# Reading a nanobody interface, mutation by mutation

The target is a thioredoxin domain-containing protein from Paenibacillus, possibly just one domain of it.

Target sequence: MHSKLDRIFRAKAGDRDELLQNYSVGDLFPSEPIVLEGEERFLFCFISLYCLDCVDLLPHLNKMSELFSGEFILFTDASHEENMEIADHFGYKFTLISCTKEELAMKYRVYLTPFIYVLDSNSVVIAAHNVQNEAELMRLLKSLSLLKPLTTAEAGGSS

Starting nanobody, numbered sequentially along the chain: EVQLQASGGGLVQAGGSLRLSCAASGRTLSLALAAWFRQAPGKEREFVTAINWRGGSTSYTDSVKGRFTISRDNAKNTVYLEMNSLKPEDTAVYYCATTQVYSEYFIPDEDGYNYWGQGTQVTVSS

Predicted structure:
Amino acid sequence: MHSKLDRIFRAKAGDRDELLQNYSVGDLFPSEPIVLEGEERFLFCFISLYCLDCVDLLPHLNKMSELFSGEFILFTDASHEENMEIADHFGYKFTLISCTKEELAMKYRVYLTPFIYVLDSNSVVIAAHNVQNEAELMRLLKSLSLLKPLTTAEAGGSS
Amino acid sequence: EVQLQASGGGLVQAGGSLRLSCAASGRTLSLALAAWFRQAPGKEREFVTAINWRGGSTSYTDSVKGRFTISRDNAKNTVYLEMNSLKPEDTAVYYCATTQVYSEYFIPDEDGYNYWGQGTQVTVSS
Repeated sequence: MHSKLDRIFRAKAGDRDELLQNYSVGDLFPSEPIVLEGEERFLFCFISLYCLDCVDLLPHLNKMSELFSGEFILFTDASHEENMEIADHFGYKFTLISCTKEELAMKYRVYLTPFIYVLDSNSVVIAAHNVQNEAELMRLLKSLSLLKPLTTAEAGGSS
Repeated sequence: EVQLQASGGGLVQAGGSLRLSCAASGRTLSLALAAWFRQAPGKEREFVTAINWRGGSTSYTDSVKGRFTISRDNAKNTVYLEMNSLKPEDTAVYYCATTQVYSEYFIPDEDGYNYWGQGTQVTVSS
């Protein structure tokens, strides 16, 4: 009996290594139930309320969503009602998706949060990154040319 | 804030049809779910139908299946309810409700929607 358990644990360890790989650039992403239309780029941002970096990111997401050149969608492991409260508290205007920890890992292959995927309109992954804070997310979006042009006031230059 | 305007109600004979509209005014929530609820006189408000704004899936209470159709127009931020083969028991105030949060486990529950219209009266005479 215990030798069967050893085989099971070893198989799970090997399978866990495979299951711990995010989708890669070029992969087809399982975007259902989200229909990807009306934009050329989609940012799927994944957070967990049990993650301190994620909680610290929440106040910045409204600005990030406004600056992103495309549609921003937030996935959380919070309940539906908790997500309604979060959206009301921060004044979010984007869609929030309630999902389980199992869906995060098994469907979306998100194992560390905060995590982002950027998709094209065919649900193909353009970028996949763990990000720790607003600055890192902003730097990533800038490097991919995914930010909207800043207003003159926000440009911060000669004004 | 989001303001929901439901319209299209009225008086109709049994067997008739009506089309309700629910328009979200003000820009600009990316809505995830929309639903119609109804409240008949002396009864609690009940779920009628819902649509996932993002994925196009729909759900209907059994008593309206095959007779009612929910649809959406994302460009107009409007949800429609086409009601055919109306019966006197369909008489109610019909309320539209929406949220920017998607979770299929909350579609039939009033507590799953945080923006509500004022309602439109549908009266079906026998």

Nothing here is measured: the structures are predictions, and every binding outcome is inferred from them.

## Variant 1

What do R54Q in the binder's CDR2 loop and Y102R in CDR3 do?

Result: Predicted affinity is far lower. In the starting design, our reference, R54 forms a salt bridge with target E71. Y102 rests against target P33 and I97 while its backbone hydrogen-bonds to the strand residues L96 and S98. The variant cannot be docked reliably. Removing a charge pair and putting a charge on a nonpolar patch could each be responsible.

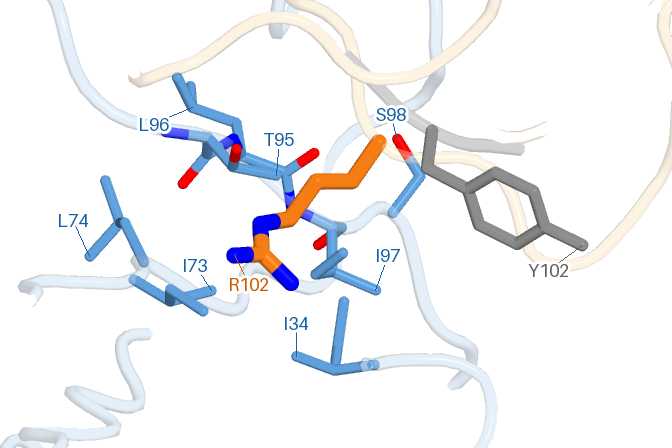
Y102R overlaid on the reference pose near target T95, L96 and I97, with the old side chain gray, the new one orange and the target blue. Only one of the repeated predictions is pictured each time, with dashes for its possible hydrogen bonds; some don't hold up in repeat predictions, and the text doesn't count them.

## Variant 2

How does CDR3 take Y102T, D111Y and Y113F?

Result: They are predicted to weaken binding severely, leaving no dependable pose. Binder D111 and Y113 only graze target M84, so suspicion falls on position 102, where a short, branched threonine replaces the ring covering target P33 and I97. The mutations are not tested separately, however.

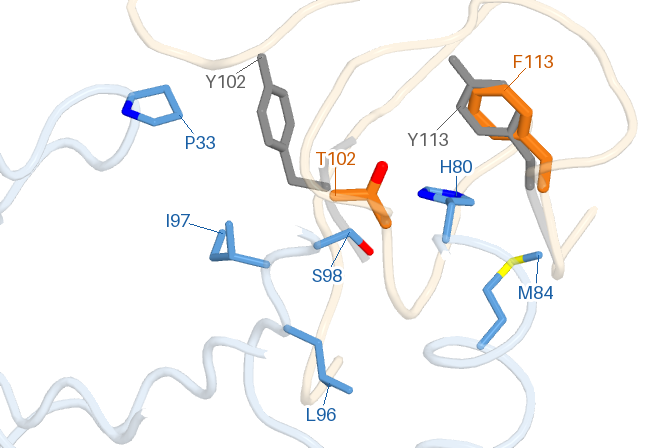
Y102T and Y113F superimposed on the reference pose, with target P33, M84 and I97.

## Variant 3

What if Y102R is paired with T99S, also in CDR3?

Result: Predicted affinity decreases sharply, and the binder's placement is uncertain. Binder T99 only brushes target H80 and M84. Arginine at 102 is shared with variant 1, which suggests it is a poor fit beside target I97, though T99S may contribute.

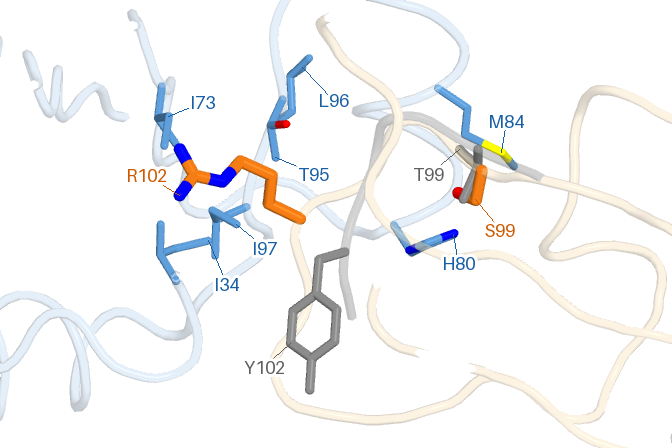
Y102R and T99S laid over the reference pose, with target H80, M84 and I97.

## Variant 4

Do G55S in CDR2 and F106Y in CDR3 make a difference?

Result: Predicted affinity is about the same, so the reference stays. Tyrosine keeps the old ring's contact with target H80 and adds a hydrogen bond to E81, while binder S103 gains one to target S98. Meanwhile, binder positions 54 and 55 lose their backbone bonds to target V35 and P33. The gains and losses may cancel.

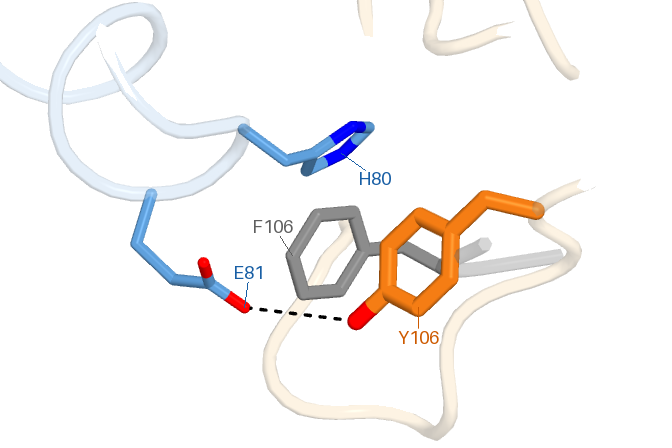
F106Y beside target H80 and E81.

## Variant 5

What comes of Q100K and Y102E in CDR3?

Result: The pair is expected to hurt greatly, and no convincing complex emerges. Binder Q100 normally nestles against target A87 and L96 and hydrogen-bonds to the backbone of Y92, F94 and L96. Lysine cannot both donate and accept hydrogen bonds as the glutamine amide does, and glutamate brings charge toward target I97. Either could be costly.

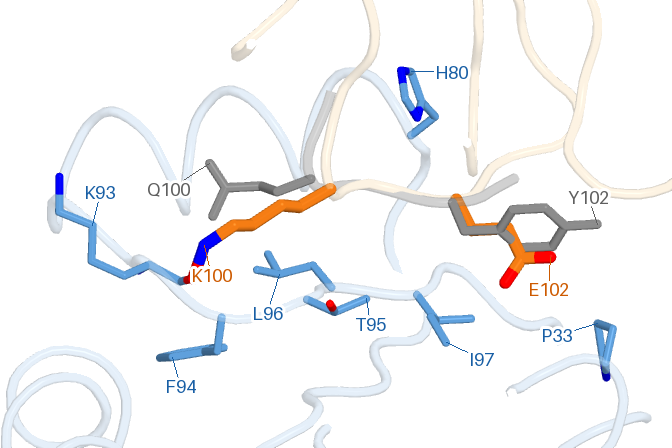
Q100K and Y102E near target F94, L96 and I97.

## Variant 6

How does F106Y fare alongside L33P in CDR1?

Result: Predicted affinity is lower. Binder Y106 still meets target H80 but no longer E81, and proline gives up leucine's faint contact with H80. The pose shifts: binder W53 settles against target P33, I34 and I97, while binder S30 loses target F94 and T95, and R54 loses I34. Since variant 4 tolerates F106Y, the backbone constraint of proline is the likelier cause.

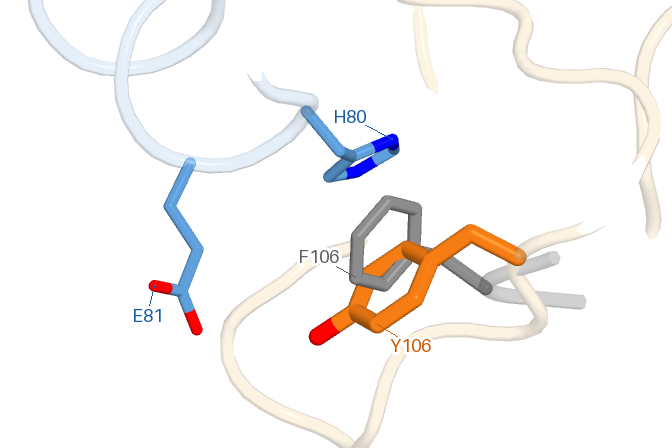
F106Y with target H80 and E81.

## Variant 7

What happens with Y102L and F106P in CDR3?

Result: These mutations are predicted to diminish binding greatly, with no trustworthy pose. They remove the rings that lie against target P33 and I97 at position 102, and H80 and E81 at position 106. Leucine is still nonpolar, whereas proline may distort the loop, but this variant cannot separate their effects.

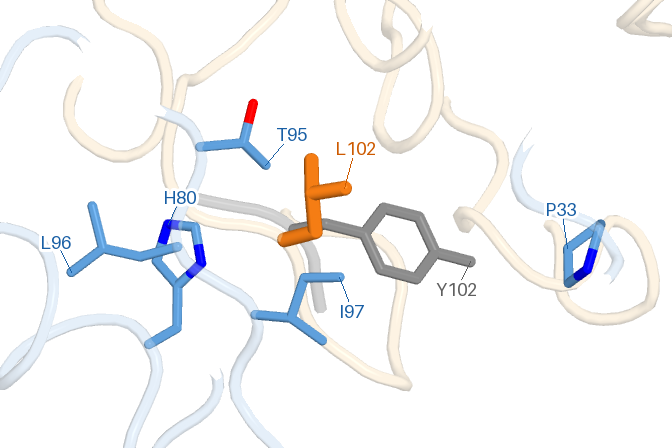
Y102L near target P33, T95 and I97.

## Variant 8

What about A32G, R54Y and N114H, one in each CDR?

Result: Predicted affinity falls steeply, and the docking is unresolved. Tyrosine cannot reproduce R54's salt bridge to target E71. Histidine replaces an asparagine that touches target M84 and hydrogen-bonds to D88, and glycine removes a methyl group near target T95. The loss may be shared among them.

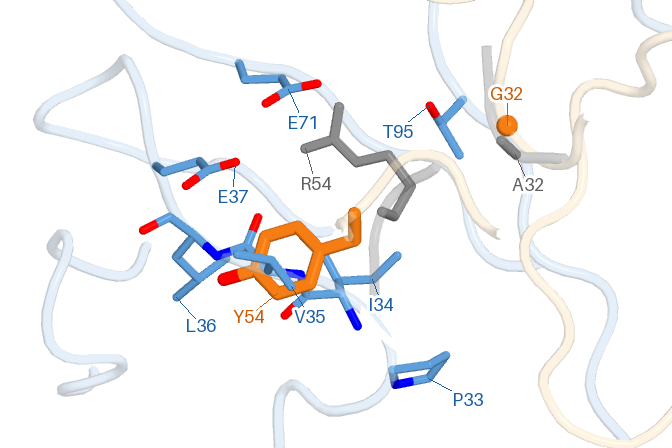
R54Y and A32G overlaid on the reference pose, with target I34, E71 and T95.

## Variant 9

How do V101L and Y115R affect the binder through CDR3?

Result: They are expected to hurt badly, and the model finds no reliable placement. Binder V101 fits against the target helix at H80, N83 and M84, whereas Y115 scarcely reaches target D88. The longer leucine may crowd a space suited to valine.

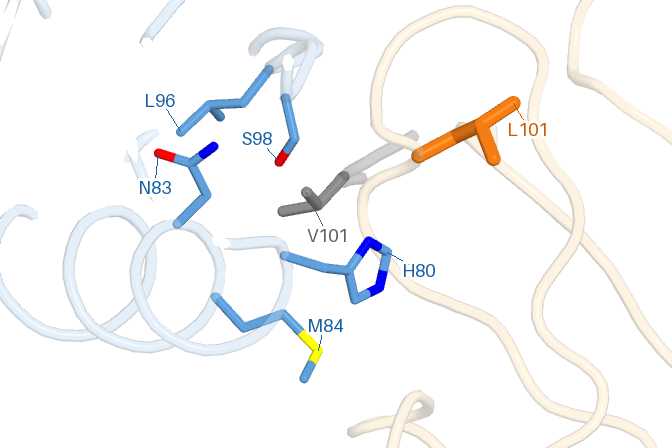
V101L superimposed on the reference pose, with target H80, N83 and M84.

## Variant 10

What follows from Y102G and F106T in CDR3?

Result: Predicted affinity increases, and this variant becomes the reference. Glycine loses the packing against target P33 and I97 but keeps the backbone bonds to L96 and S98. Threonine makes no lasting contact. Binder E104 now reaches target K107 and binder P108 meets target H80, though R54 leaves target I34. Shedding bulk may let the loop settle differently, and neither ring appears essential.

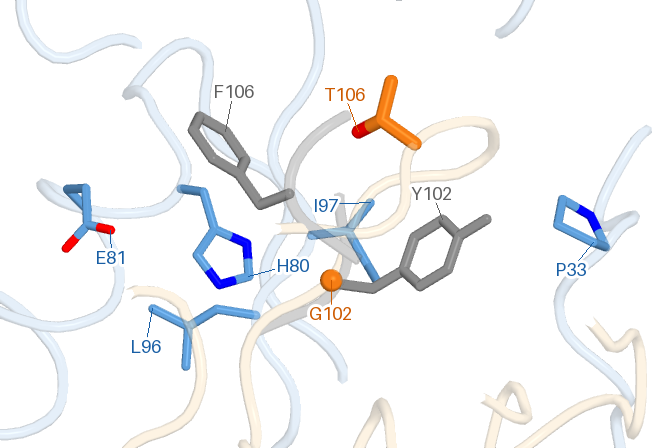
Y102G and F106T with target H80, E81, L96 and I97.

## Variant 11

On this background, what do S30A in CDR1 and G102R in CDR3 do?

Result: Predicted affinity is much lower, with no credible pose. Binder S30 lies against target F94 and takes part in a backbone hydrogen bond with T95, so losing its hydroxyl may matter. Arginine at 102 again accompanies a large drop, although it always comes with another mutation.

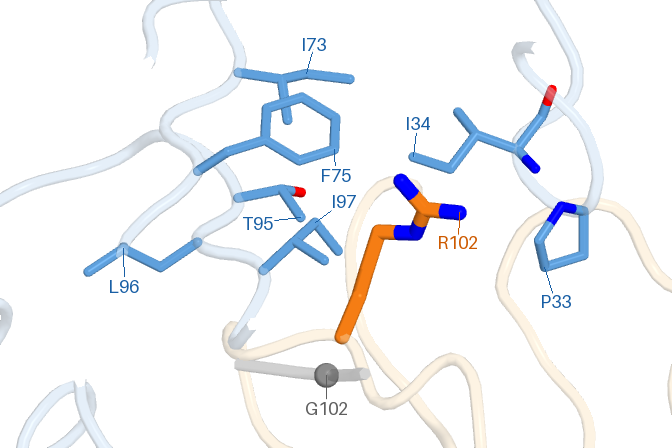
G102R laid over the reference pose, near target P33, I34 and I97.

## Variant 12

What is the effect of L29R in CDR1, N52Y in CDR2 and G102L in CDR3?

Result: The combination is predicted to strengthen binding, and all three mutations enter the reference. Leucine keeps the backbone bonds to target L96 and S98 and adds packing against T95 and I97. Binder R29 and Y52 make no persistent contact, but binder S30, A32 and G55 pick up target K93, T95 and E37, respectively.

Covering nonpolar surface is a plausible source of the gain, though it is not isolated. Leucine is evidently acceptable here, which points to F106P or the different background as the trouble in variant 7.

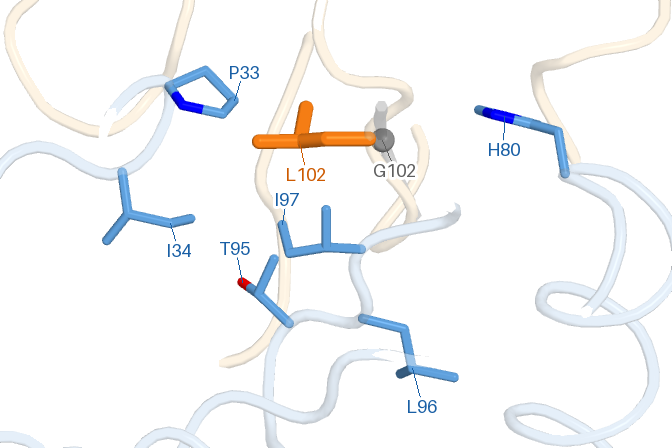
G102L with target T95, L96 and I97.

## Variant 13

How do R27K in CDR1 and G55S in CDR2 compare with the reference?

Result: Predicted affinity decreases. Binder R27 lies along target G91 and K93 and hydrogen-bonds to the backbone of Y92. Lysine keeps the K93 contact but bonds to G91 instead. Serine loses glycine's backbone bond to target E37, and binder A32 leaves target T95. G55S costs a backbone bond in variant 4 too, without a net penalty, so its share is uncertain.

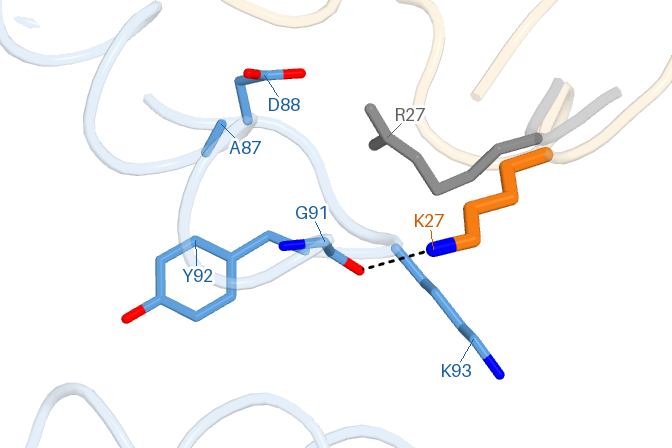
R27K near target G91, Y92 and K93.

## Variant 14

What do L102N and Y115W bring to CDR3?

Result: They are predicted to diminish binding. Asparagine keeps the backbone pairing and the contact with target I97 but loses T95. Tryptophan drops the hydrogen bond that Y115 makes to target D88 in this reference, and the contacts that binder S30, A32 and G55 gained in variant 12 disappear. A polar amide probably suits this patch less well than leucine, but either mutation could contribute.

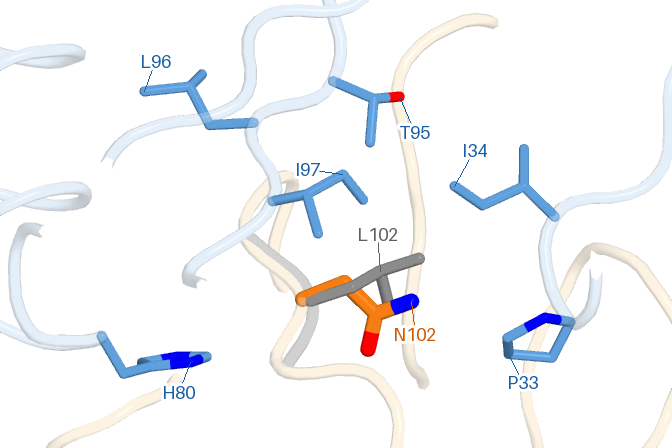
L102N beside target T95, L96 and I97.

## Variant 15

What if L31G in CDR1 accompanies L102V in CDR3?

Result: Predicted affinity is far lower. Valine retains the backbone bonds but no longer packs against target T95 or I97. Glycine loses a light touch on T95, and neighboring binder S30 lets go of target K93, F94 and T95. Since even glycine works at 102, lost packing there seems an incomplete explanation. Valine's branching or a loosened CDR1 may also matter.

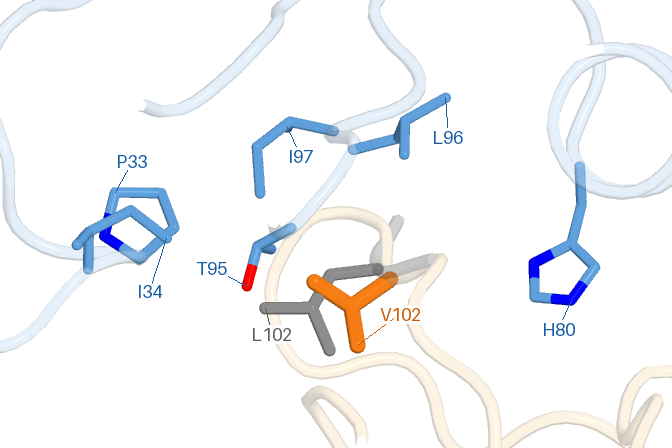
L102V with target T95, L96 and I97.

## Variant 16

How does CDR3 respond to T99E, L102Q and D111F?

Result: The set is predicted to weaken binding drastically, leaving the pose undetermined. Glutamine puts a polar group where leucine meets target T95 and I97. Binder positions 99 and 111 only skim the target helix around M84, but changing their size and charge could disturb the loop.

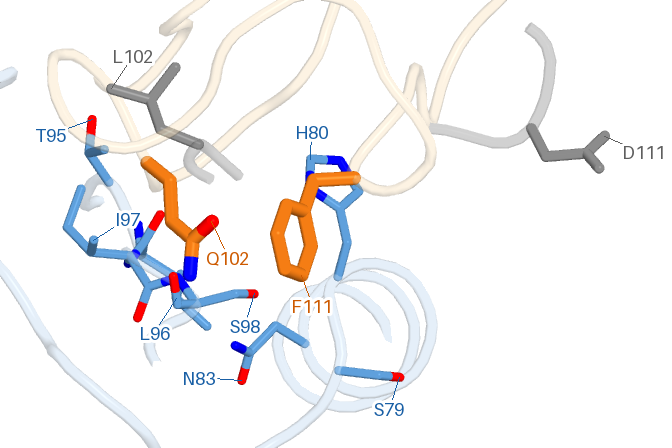
L102Q and D111F overlaid on the reference pose, with target H80, T95 and I97.

## Variant 17

What happens when Y52N restores the original CDR2 residue and T106K changes CDR3?

Result: The pair is predicted to boost binding, and both mutations are carried forward. Lysine forms a salt bridge with target E81, where threonine has no stable contact. Asparagine just reaches target P33, binder R54 regains target I34 and V35, and binder E104 adds a backbone bond to target S98. Binder A32 and G55 lose target T95 and E37. The new charge pair is an appealing explanation, but the CDR2 reversion may help too.

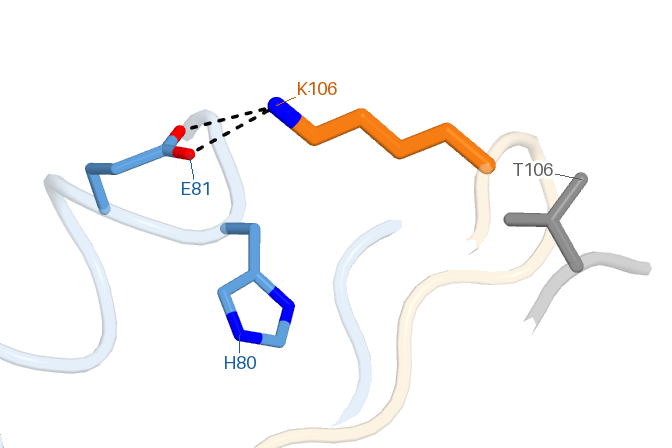
T106K beside target H80 and E81.

## Variant 18

What do T99S and V101L do together in CDR3?

Result: Predicted affinity drops sharply, and no dependable complex forms in the model. Binder V101 sits against target H80, N83 and M84, while T99 is only loosely in contact. Crowding by leucine would fit variant 9 as well, but T99S also appears in variant 3, so neither is cleared.

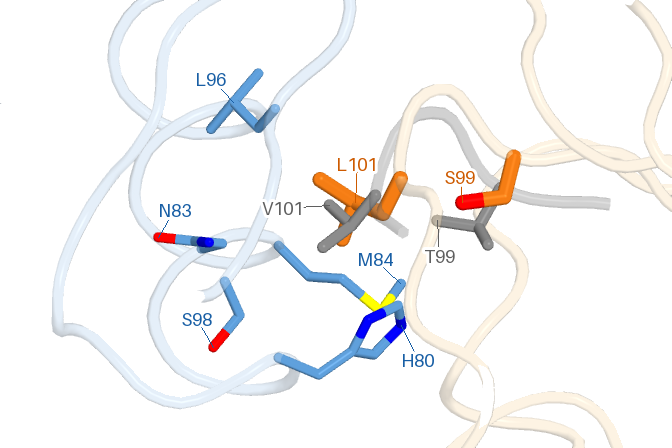
V101L and T99S near target H80, N83 and M84.

## What this target wants

The best design is variant 17, which differs from the start by L29R, Y102L and F106K. Its predicted affinity is far higher, and its interface is modelled with confidence.

Final sequence: EVQLQASGGGLVQAGGSLRLSCAASGRTRSLALAAWFRQAPGKEREFVTAINWRGGSTSYTDSVKGRFTISRDNAKNTVYLEMNSLKPEDTAVYYCATTQVLSEYKIPDEDGYNYWGQGTQVTVSS

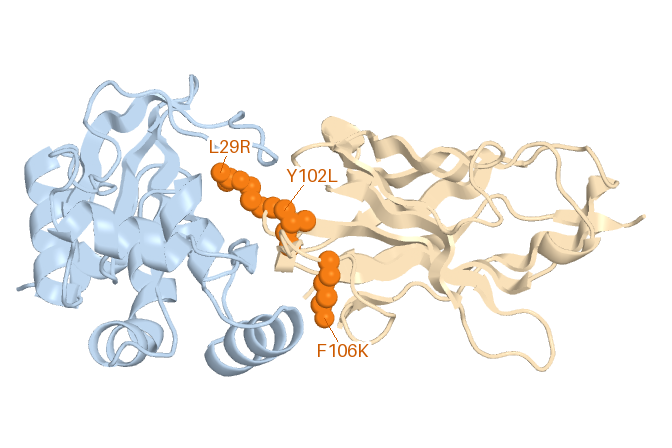
The whole final complex, with the target pale blue, the binder pale orange and the side chains that differ from the start as orange spheres.

The predictions favor a CDR3 whose backbone pairs with the target strand at L96 and S98. They favor glutamine at binder position 100 for bonding to the target backbone, and a compact valine at 101 against target H80, N83 and M84. At 102, nonpolar leucine covers target P33 and I97 in the final model, though glycine and tyrosine are also workable.

Around that core, the models favor complementary charges: binder R54 with target E71, K106 with E81, E104 with K107 and, in the final model, R29 with E39. They also retain a small serine at binder position 30 against target K93, F94 and T95.

The predictions argue against charged or polar replacements at binder position 102, valine there, leucine at 101, proline at 33 or 106, and losing the arginine at 54. All of these come from combined mutations, so they are leads to test individually.